The target is a bacterial thioesterase-like protein.

Target sequence: MPLVHNSRVQPEWIDYNGHMSEAFYVLIFGHATDAFLDAIGLDAETRSQAKVSAYTVEAHIRYVREVQEGEAVEVQTQLVGHDAKRAHLFHTMARAADGTVVATEEILVLHVDTQAGGTAPFQPVAANALEQLQKRHDRLPRPQDVARAITMPSRSVTG

Starting nanobody, numbered sequentially along its chain: QVQLQESGGGLVQPGGSLRLSCAASGRISRSYSASWFRQAPGKEREFVAVASDIGSFTFYADSVQGRFTVSRDDAKNTVYLQMNSLKPEDTAVYYCAIIDDGSRGGDYQYWGQGTQVTVSS

In silico complex, binder last:
């Protein structure tokens, strides 16, 4: 099963038309990334005590559909891949009521030593958790949109 | 205009399996989400499962998670629902529905006529 993060669209996230503003899709995805970090044993306290962090260093976001005030959304997170110091995640945000996809975010997370100021391997607990999570998520279909580039839509050969 | 036709419903014993198909005809967008909904007598229509082109994403209602599998064969413009470990509470008319991924709203645009599934001893 993918990791799950639930959220509900708050009034302060809404523009004057009653739709959630672009920035708050990113906020919800950020909370889903925090839930992933918690799930692998890198919660905020652990990161502070061990003087490490996990930074999003690349993101590709698709905004598919509008979401209105009060709607419940669910983010499903798939660990697409990882190595000693990186995790590749694919987040899919859907309406909780019927699973309609409203946005996706593909990210690369980089583990860093915040004291030394450079990249560092995941600590053994997190590395083991990543390995176990990867085994579970390898059973999931790979998202078709992994590594999707922004392009102009193709048109048929016509005027 | 897209027309949807479900098939594969029937009578099955508890613990049995059925595979529903939804054949789509007409002009279908390049990217879409296809869902199954169901409606039992005296109840509101409820979401069952969705297969979306976006993210190769599937999503299931809690009541069917682990027992049902949604899939698509885009070459045949057909959506499937494999239903395993069926229970009497799965008895309903099953509808397929499609929404264009370019649609800004969340309302499903095209609906089939439904196929009856009855799970009974």
């Amino acid at each position: 099963m993918p990791l799950v993060h639930n959220s509900r669209v708050q009034p302060e996230w809404i523009d004057y038309n009653g739709h959630m503003s672009e920035a708050f899709y990113v906020l919800i995805f950020g909370h889903a990334t925090d839930a992933f970090l918690d799930a692998i044993g890198l919660d905020a306290e652990t990161r502070s005590q061990a003087k490490v962090s996990a930074y999003t260093v690349e993101a590709h976001i698709r905004y598919v559909r509008e979401v209105q005030e009060g709607e419940a959304v669910e983010v499903q997170t798939q660990l697409v891949g990882h190595d000693a110091k990186r995790a590749h995640l694919f987040h899919t945000m859907a309406r909780a009521a019927d699973g309609t996809v409203v946005a996706t975010e593909e990210i690369l997370v980089l583990h860093v030593d915040t004291q030394a100021g450079g990249t560092a391997p995941f600590q053994p607990v997190a590395a083991n958790a990543l390995e176990q999570l990867q085994k579970r998520h390898d059973r999931l279909p790979r998202p078709q949109d992994v590594a999707r580039a922004i392009t102009m839509p193709s048109r048929s050969v016509t005027g | 205009q897209v027309q949807l036709q479900e098939s594969g419903g029937g009578l099955v014993q508890p613990g049995g399996s059925l595979r529903l198909s939804c054949a789509a005809s007409g002009r279908i967008s390049r990217s879409y989400s296809a869902s199954w909904f169901r409606q039992a007598p005296g109840k509101e229509r409820e979401f069952v499962a969705v297969a979306s082109d976006i993210g190769s994403f599937t999503f299931y209602a809690d009541s069917v998670q682990g027992r049902f599998t949604v899939s698509r064969d885009d070459a045949k413009n057909t959506v499937y629902l494999q239903m395993n470990s069926l229970k009497p509470e799965d008895t309903a008319v099953y509808y397929c529905a499609i929404i264009d991924d370019g649609s800004r709203g969340g309302d499903y645009q095209y609906w089939g006529q439904g196929t009856q599934v009855t799970v009974s001893s």

All structures and changes in binding described here are predictions, not measurements.

Trial 1 edits the binder with Gly55→Val, Asp100→Tyr and Asp101→Gln, and predicted binding is weaker. Originally, Gly55 in CDR2 lies lightly against target Phe90 and Pro143. In CDR3, Asp101 forms a salt bridge with target Arg65, and the backbone of Asp100 hydrogen-bonds to the same arginine. Neutral glutamine cannot keep that charge pairing, but the variant has no reliable pose to confirm a cause.

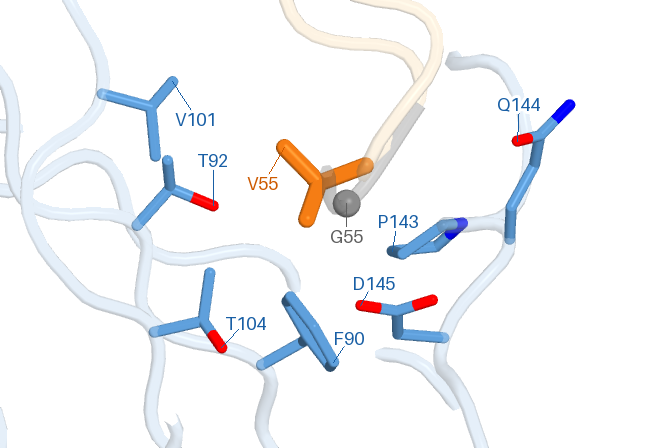
Gly55→Val near target Phe90, Pro143 and Gln144, with the old side chain gray, the new one orange and target residues blue. These views use one predicted model apiece and draw its polar contacts as dashes; the text follows the consensus of the predictions, so the two can differ.

Trial 2 pairs Gly102→Pro with Gly105→Tyr in CDR3, and the modelled interface deteriorates. Gly102 has no lasting contact and Gly105 only grazes target Arg65. Glycines permit backbone shapes that other residues resist, so replacing them may disturb the loop, although the variant's placement is too uncertain to tell.

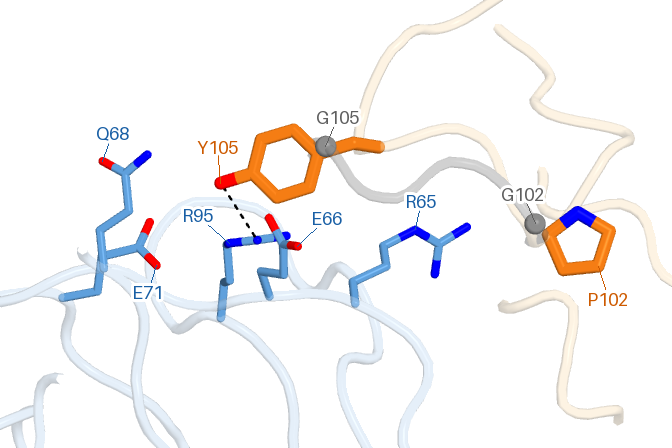
Gly105→Tyr and Gly102→Pro with target Arg65, Glu66 and Arg95.

Trial 3 combines Arg30→Ser, Asp53→Gly and Phe57→Thr, which together are expected to help. Ser30 in CDR1 and Gly53 in CDR2 only brush target Gln144. Phe57 had packed against target Gln76, Thr92, Ala94 and Val101, whereas the smaller threonine makes little contact. Binder Phe59 now reaches Gln76, and framework Phe47 gains target Ala97 and Gly99, though binder Arg104 loses its salt bridge to target Glu66. Removing bulk may let the neighbouring rings settle differently. All three edits are carried forward.

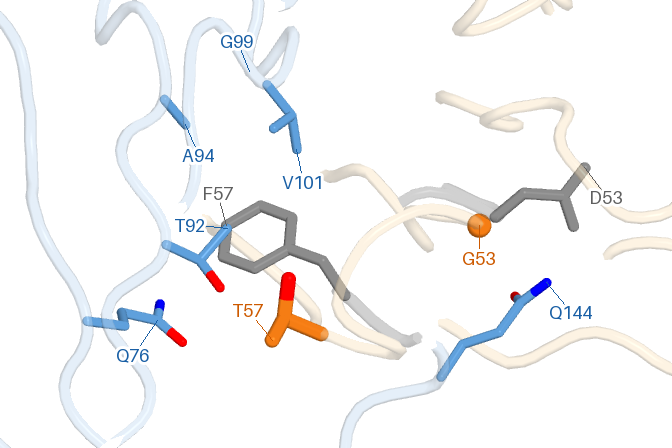
Phe57→Thr and Asp53→Gly with target Gln76, Thr92, Val101 and Gln144.

With Ser56→Gly and Ser103→Tyr in trial 4, computed binding goes down relative to the best design so far. Binder Ser56 had hydrogen-bonded to the backbone of target Gln144, and glycine has no hydroxyl to do this. Tyr103 merely skims target Val64 and Arg65, while the salt bridge from binder Asp101 to Arg65 disappears. Either lost polar contact could matter.

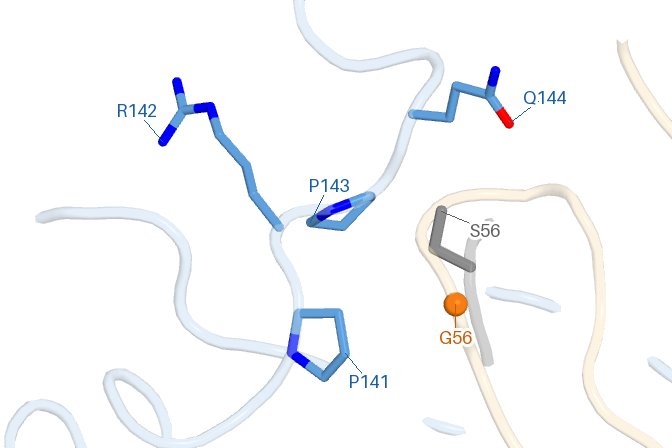
Ser56→Gly beside target Pro141, Arg142, Pro143 and Gln144.

Trial 5 introduces Gly53→Lys, Thr57→Ser and Asp100→Asn, and the variant is predicted to bind far worse. Lysine puts a long, charged chain where glycine sat near target Gln144, serine removes a methyl group near target Gln76 and Thr92, and asparagine removes a charge near target Arg65. No dependable pose emerges to distinguish these effects.

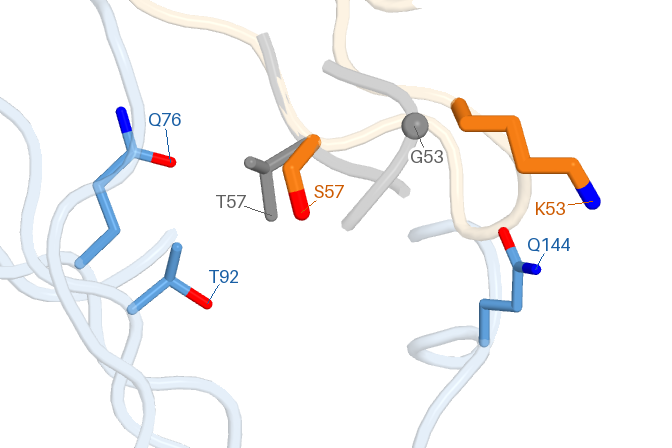
Gly53→Lys and Thr57→Ser, overlaid on the earlier pose, with target Gln76, Thr92 and Gln144.

In trial 6, Gly102→Asp, Ser103→Tyr and Gly105→Ser are expected to hurt. The original CDR3 residues make at most glancing contact, with target Val64 and Arg65, and the variant cannot be placed with confidence. Since there is little direct contact to lose, altered loop shape is a plausible cause.

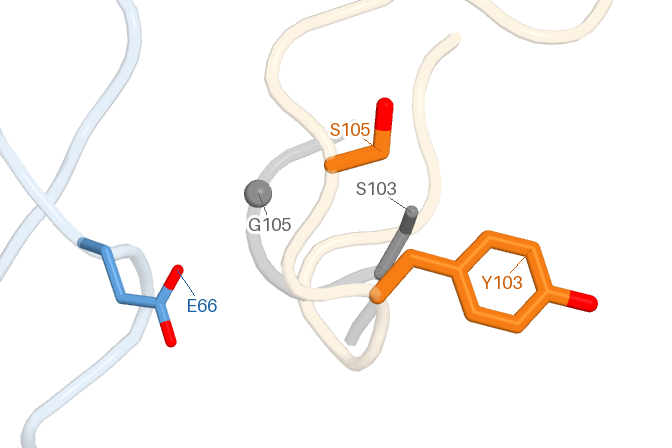
Gly105→Ser and Ser103→Tyr with target Glu66.

Trial 7 makes Ser52→Lys and Gly55→Ser in CDR2, and predicted binding is much weaker. Ser52 had sat at the edge of target Val101, and Gly55 near target Phe90, Thr92 and Pro143. These largely nonpolar surroundings may suit a charged lysine poorly, but the pose is unresolved and the serine could also contribute.

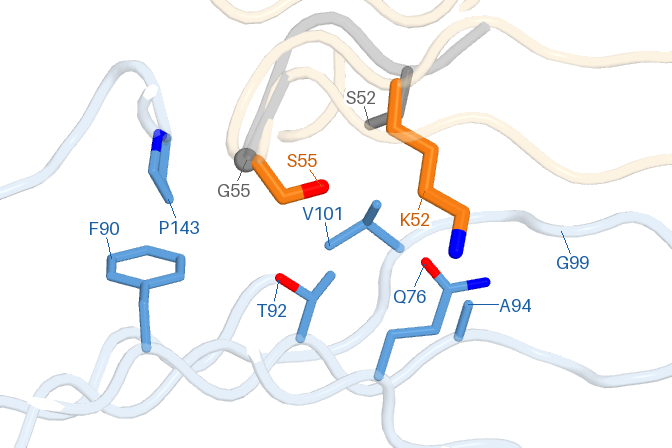
Ser52→Lys and Gly55→Ser with target Phe90, Thr92, Val101 and Pro143.

Trial 8 brings Ser52→Thr and Ile99→Arg, and the modelled interface improves greatly. Thr52, larger by a methyl group, packs against the target Val101 that serine only grazed. In CDR3, Arg99 keeps isoleucine's packing on target Arg65 and Thr100 and adds a hydrogen bond to Thr100. Binder Ser31 and Thr57 gain hydrogen bonds to target Gln144 and Gln76, respectively. These gains apparently outweigh placing a positive charge near Arg65 and losing both the Asp101 salt bridge and some framework packing. Both edits are kept, though their separate contributions are unknown.

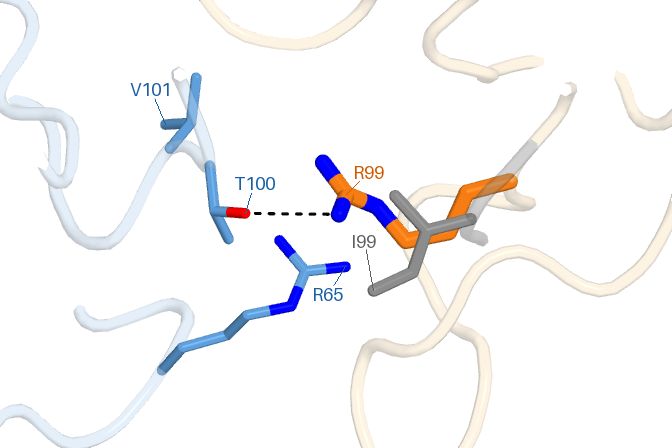
Ile99→Arg with target Arg65, Thr100 and Val101.

Trial 9 applies Gly102→Pro and Gly105→Tyr to this updated design, and computed binding falls sharply. Neither glycine touches the target consistently, yet replacing them again leaves no trustworthy pose. The contacts offer no explanation, which points tentatively to CDR3 conformation.

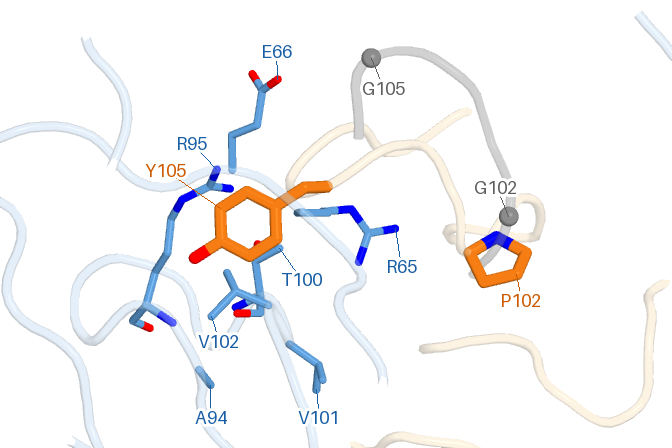
Gly105→Tyr and Gly102→Pro, overlaid on the earlier pose, with target Arg65, Glu66 and Arg95.

After Gly55→Asn and Gly106→His in trial 10, the binder is predicted to bind worse. Asn55 packs against target Phe90, Pro143 and Asp145 and hydrogen-bonds to Gln144 and Asp145, well beyond what glycine did. His106 in CDR3 makes only faint contacts. However, binder Ile54 loses its packing on target Arg62 and Val64, and binder Ser31 loses its bond to Gln144. New contacts at one position may come at the expense of more useful ones nearby.

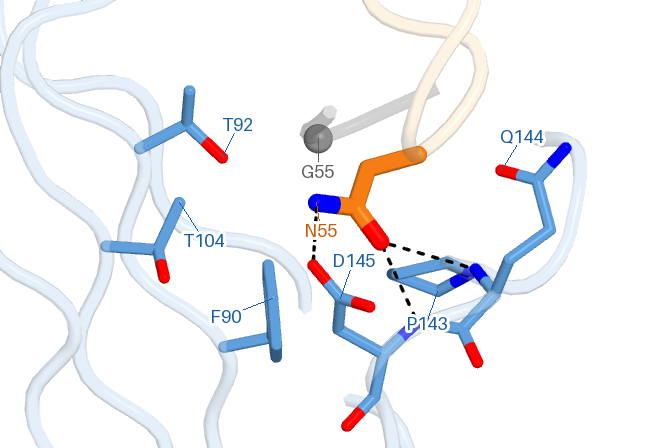
Gly55→Asn with target Phe90, Pro143, Gln144 and Asp145.

Trial 11 groups Gly102→Pro, Ser103→Tyr and Gly105→Tyr, and the modelled interface deteriorates severely. Of the original residues, only Ser103 even brushes the target, at Arg65, and the variant finds no convincing pose. Adding Tyr103 does not rescue the pair from trial 9.

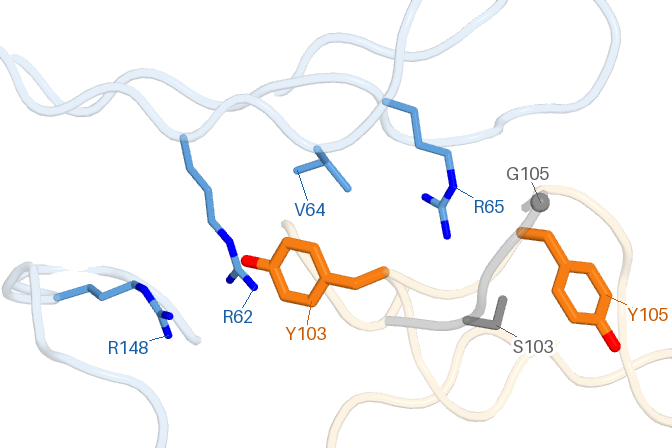
Ser103→Tyr and Gly105→Tyr, overlaid on the earlier pose, with target Arg62, Val64 and Arg65.

For trial 12, the edits are Gly102→Pro, Gly105→Tyr and Asp107→Ser, and predicted binding is again far weaker. Like the two glycines, binder Asp107 has no stable contact with the target. Removing its charge does not restore a credible pose.

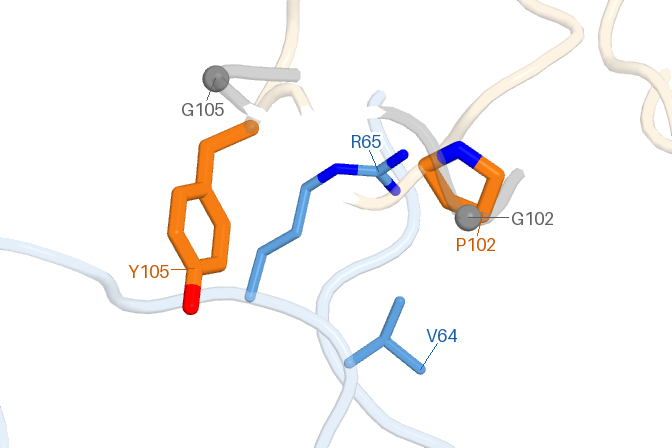
Gly105→Tyr and Gly102→Pro, overlaid on the earlier pose, with target Val64 and Arg65.

Trial 13 tests Ile54→Leu with Arg99→Asn, a pair expected to hurt substantially. Ile54 in CDR2 had packed against target Arg62, Val64 and Val101. Leucine is equally large but branches farther from the backbone, and asparagine may be too short to reproduce Arg99's contacts with target Arg65 and Thr100. Without a reliable pose, both explanations remain tentative.

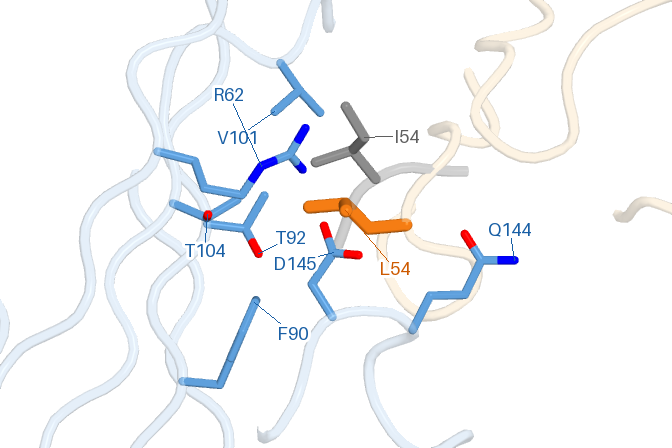
Ile54→Leu with target Arg62, Phe90, Val101 and Thr104.

Trial 14 makes Ile54→Phe, Arg99→Gln and Asp101→Glu, and computed binding goes down. Gln99 retains the packing and the hydrogen bond to target Thr100 without the like-charge pairing, and Glu101 keeps a backbone hydrogen bond to target Arg65. Phe54 reaches target Thr104 but gives up Arg62. Meanwhile, binder Ser56 loses target Pro143, and both it and binder Ser31 lose their bonds to Gln144. The larger ring may displace CDR2, although it is not tested alone.

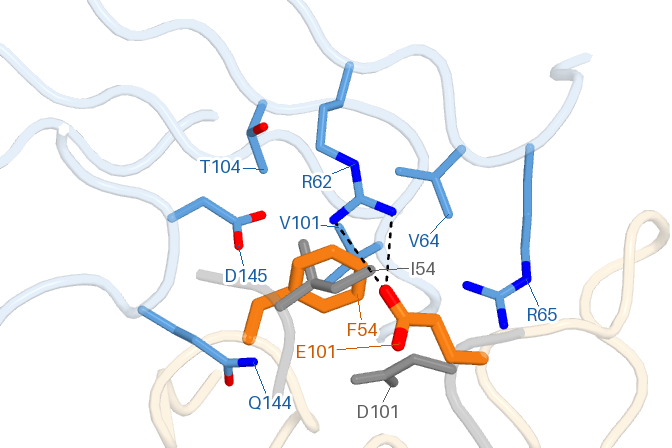
Ile54→Phe and Asp101→Glu with target Arg62, Val64, Arg65 and Thr104.

Trial 15 combines Thr57→Ala, Gly102→Pro and Ser103→Tyr, and predicted binding is stronger. Ala57 gives up threonine's hydrogen bond to target Gln76, and Pro102 only brushes target Val64 and Arg65. Tyr103, however, packs against Val64 and hydrogen-bonds to target Arg62, pairing a ring suited to nonpolar contact with a polar tip. Binder Tyr108 gains a bond to the backbone of target Asp98, and the Ser30 backbone replaces Ser31 as a partner for target Gln144.

Proline may help orient the tyrosine, which made no such contacts in trial 4. Trial 11 also contained Pro102 and Tyr103, but replaced Gly105 and retained Thr57, so their value appears to depend on context. All three edits are kept.

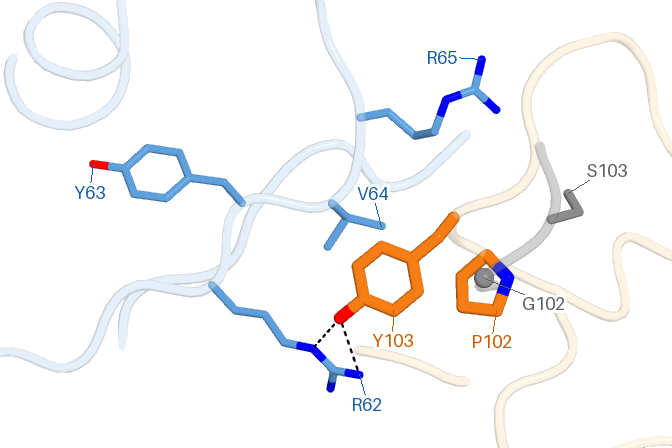
Ser103→Tyr and Gly102→Pro with target Arg62, Val64 and Arg65, the earlier binder overlaid on the new pose.

The design from trial 15 is the best overall. It carries Arg30→Ser, Ser52→Thr, Asp53→Gly, Phe57→Ala, Ile99→Arg, Gly102→Pro and Ser103→Tyr, has a confidently modelled interface, and is predicted to bind far better than the starting nanobody.

Final sequence: QVQLQESGGGLVQPGGSLRLSCAASGRISSSYSASWFRQAPGKEREFVAVATGIGSATFYADSVQGRFTVSRDDAKNTVYLQMNSLKPEDTAVYYCAIRDDPYRGGDYQYWGQGTQVTVSS

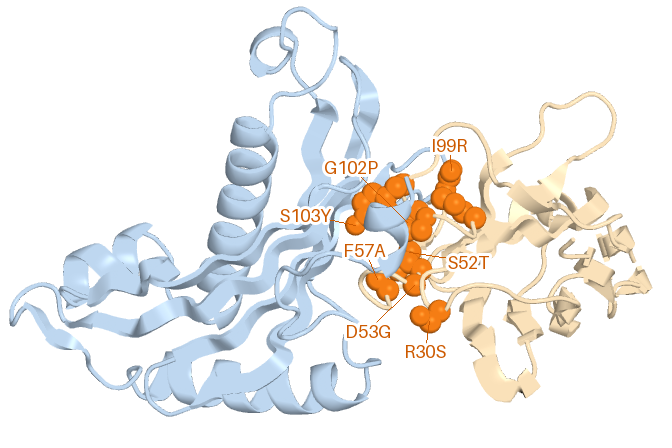
The final complex, with the target pale blue, the binder pale orange and side chains that differ from the start as orange spheres.

For this target, the predictions favor nonpolar packing edged by hydrogen bonds. Binder Phe37, Phe47 and Val50 cover the target's Ala97–Gly99 loop, while Phe59 lies across target Glu74, Gln76, Thr92 and Ala94, next to a small residue at binder position 57. Compact, branched side chains at binder positions 52 and 54 meet target Val101, with Ile54 also reaching Arg62 and Val64. The hydroxyl of binder Ser56 engages the backbone of target Arg142 and Gln144. In CDR3, the favored arrangement has a long polar side chain at position 99 bonding to target Thr100, Pro102 followed by Tyr103 against target Arg62 and Val64, and Tyr108 at the Asp98 backbone. Salt bridges to target Arg65 and Glu66 appear dispensable.

The predictions argue against lysine at binder positions 52 or 53, against replacing Ile54 or Ser56, and against giving up Gly55 or Gly105, even though these glycines make little contact. Each of these cautions comes from edits made in combination, so it is a guide rather than a verdict on a single residue.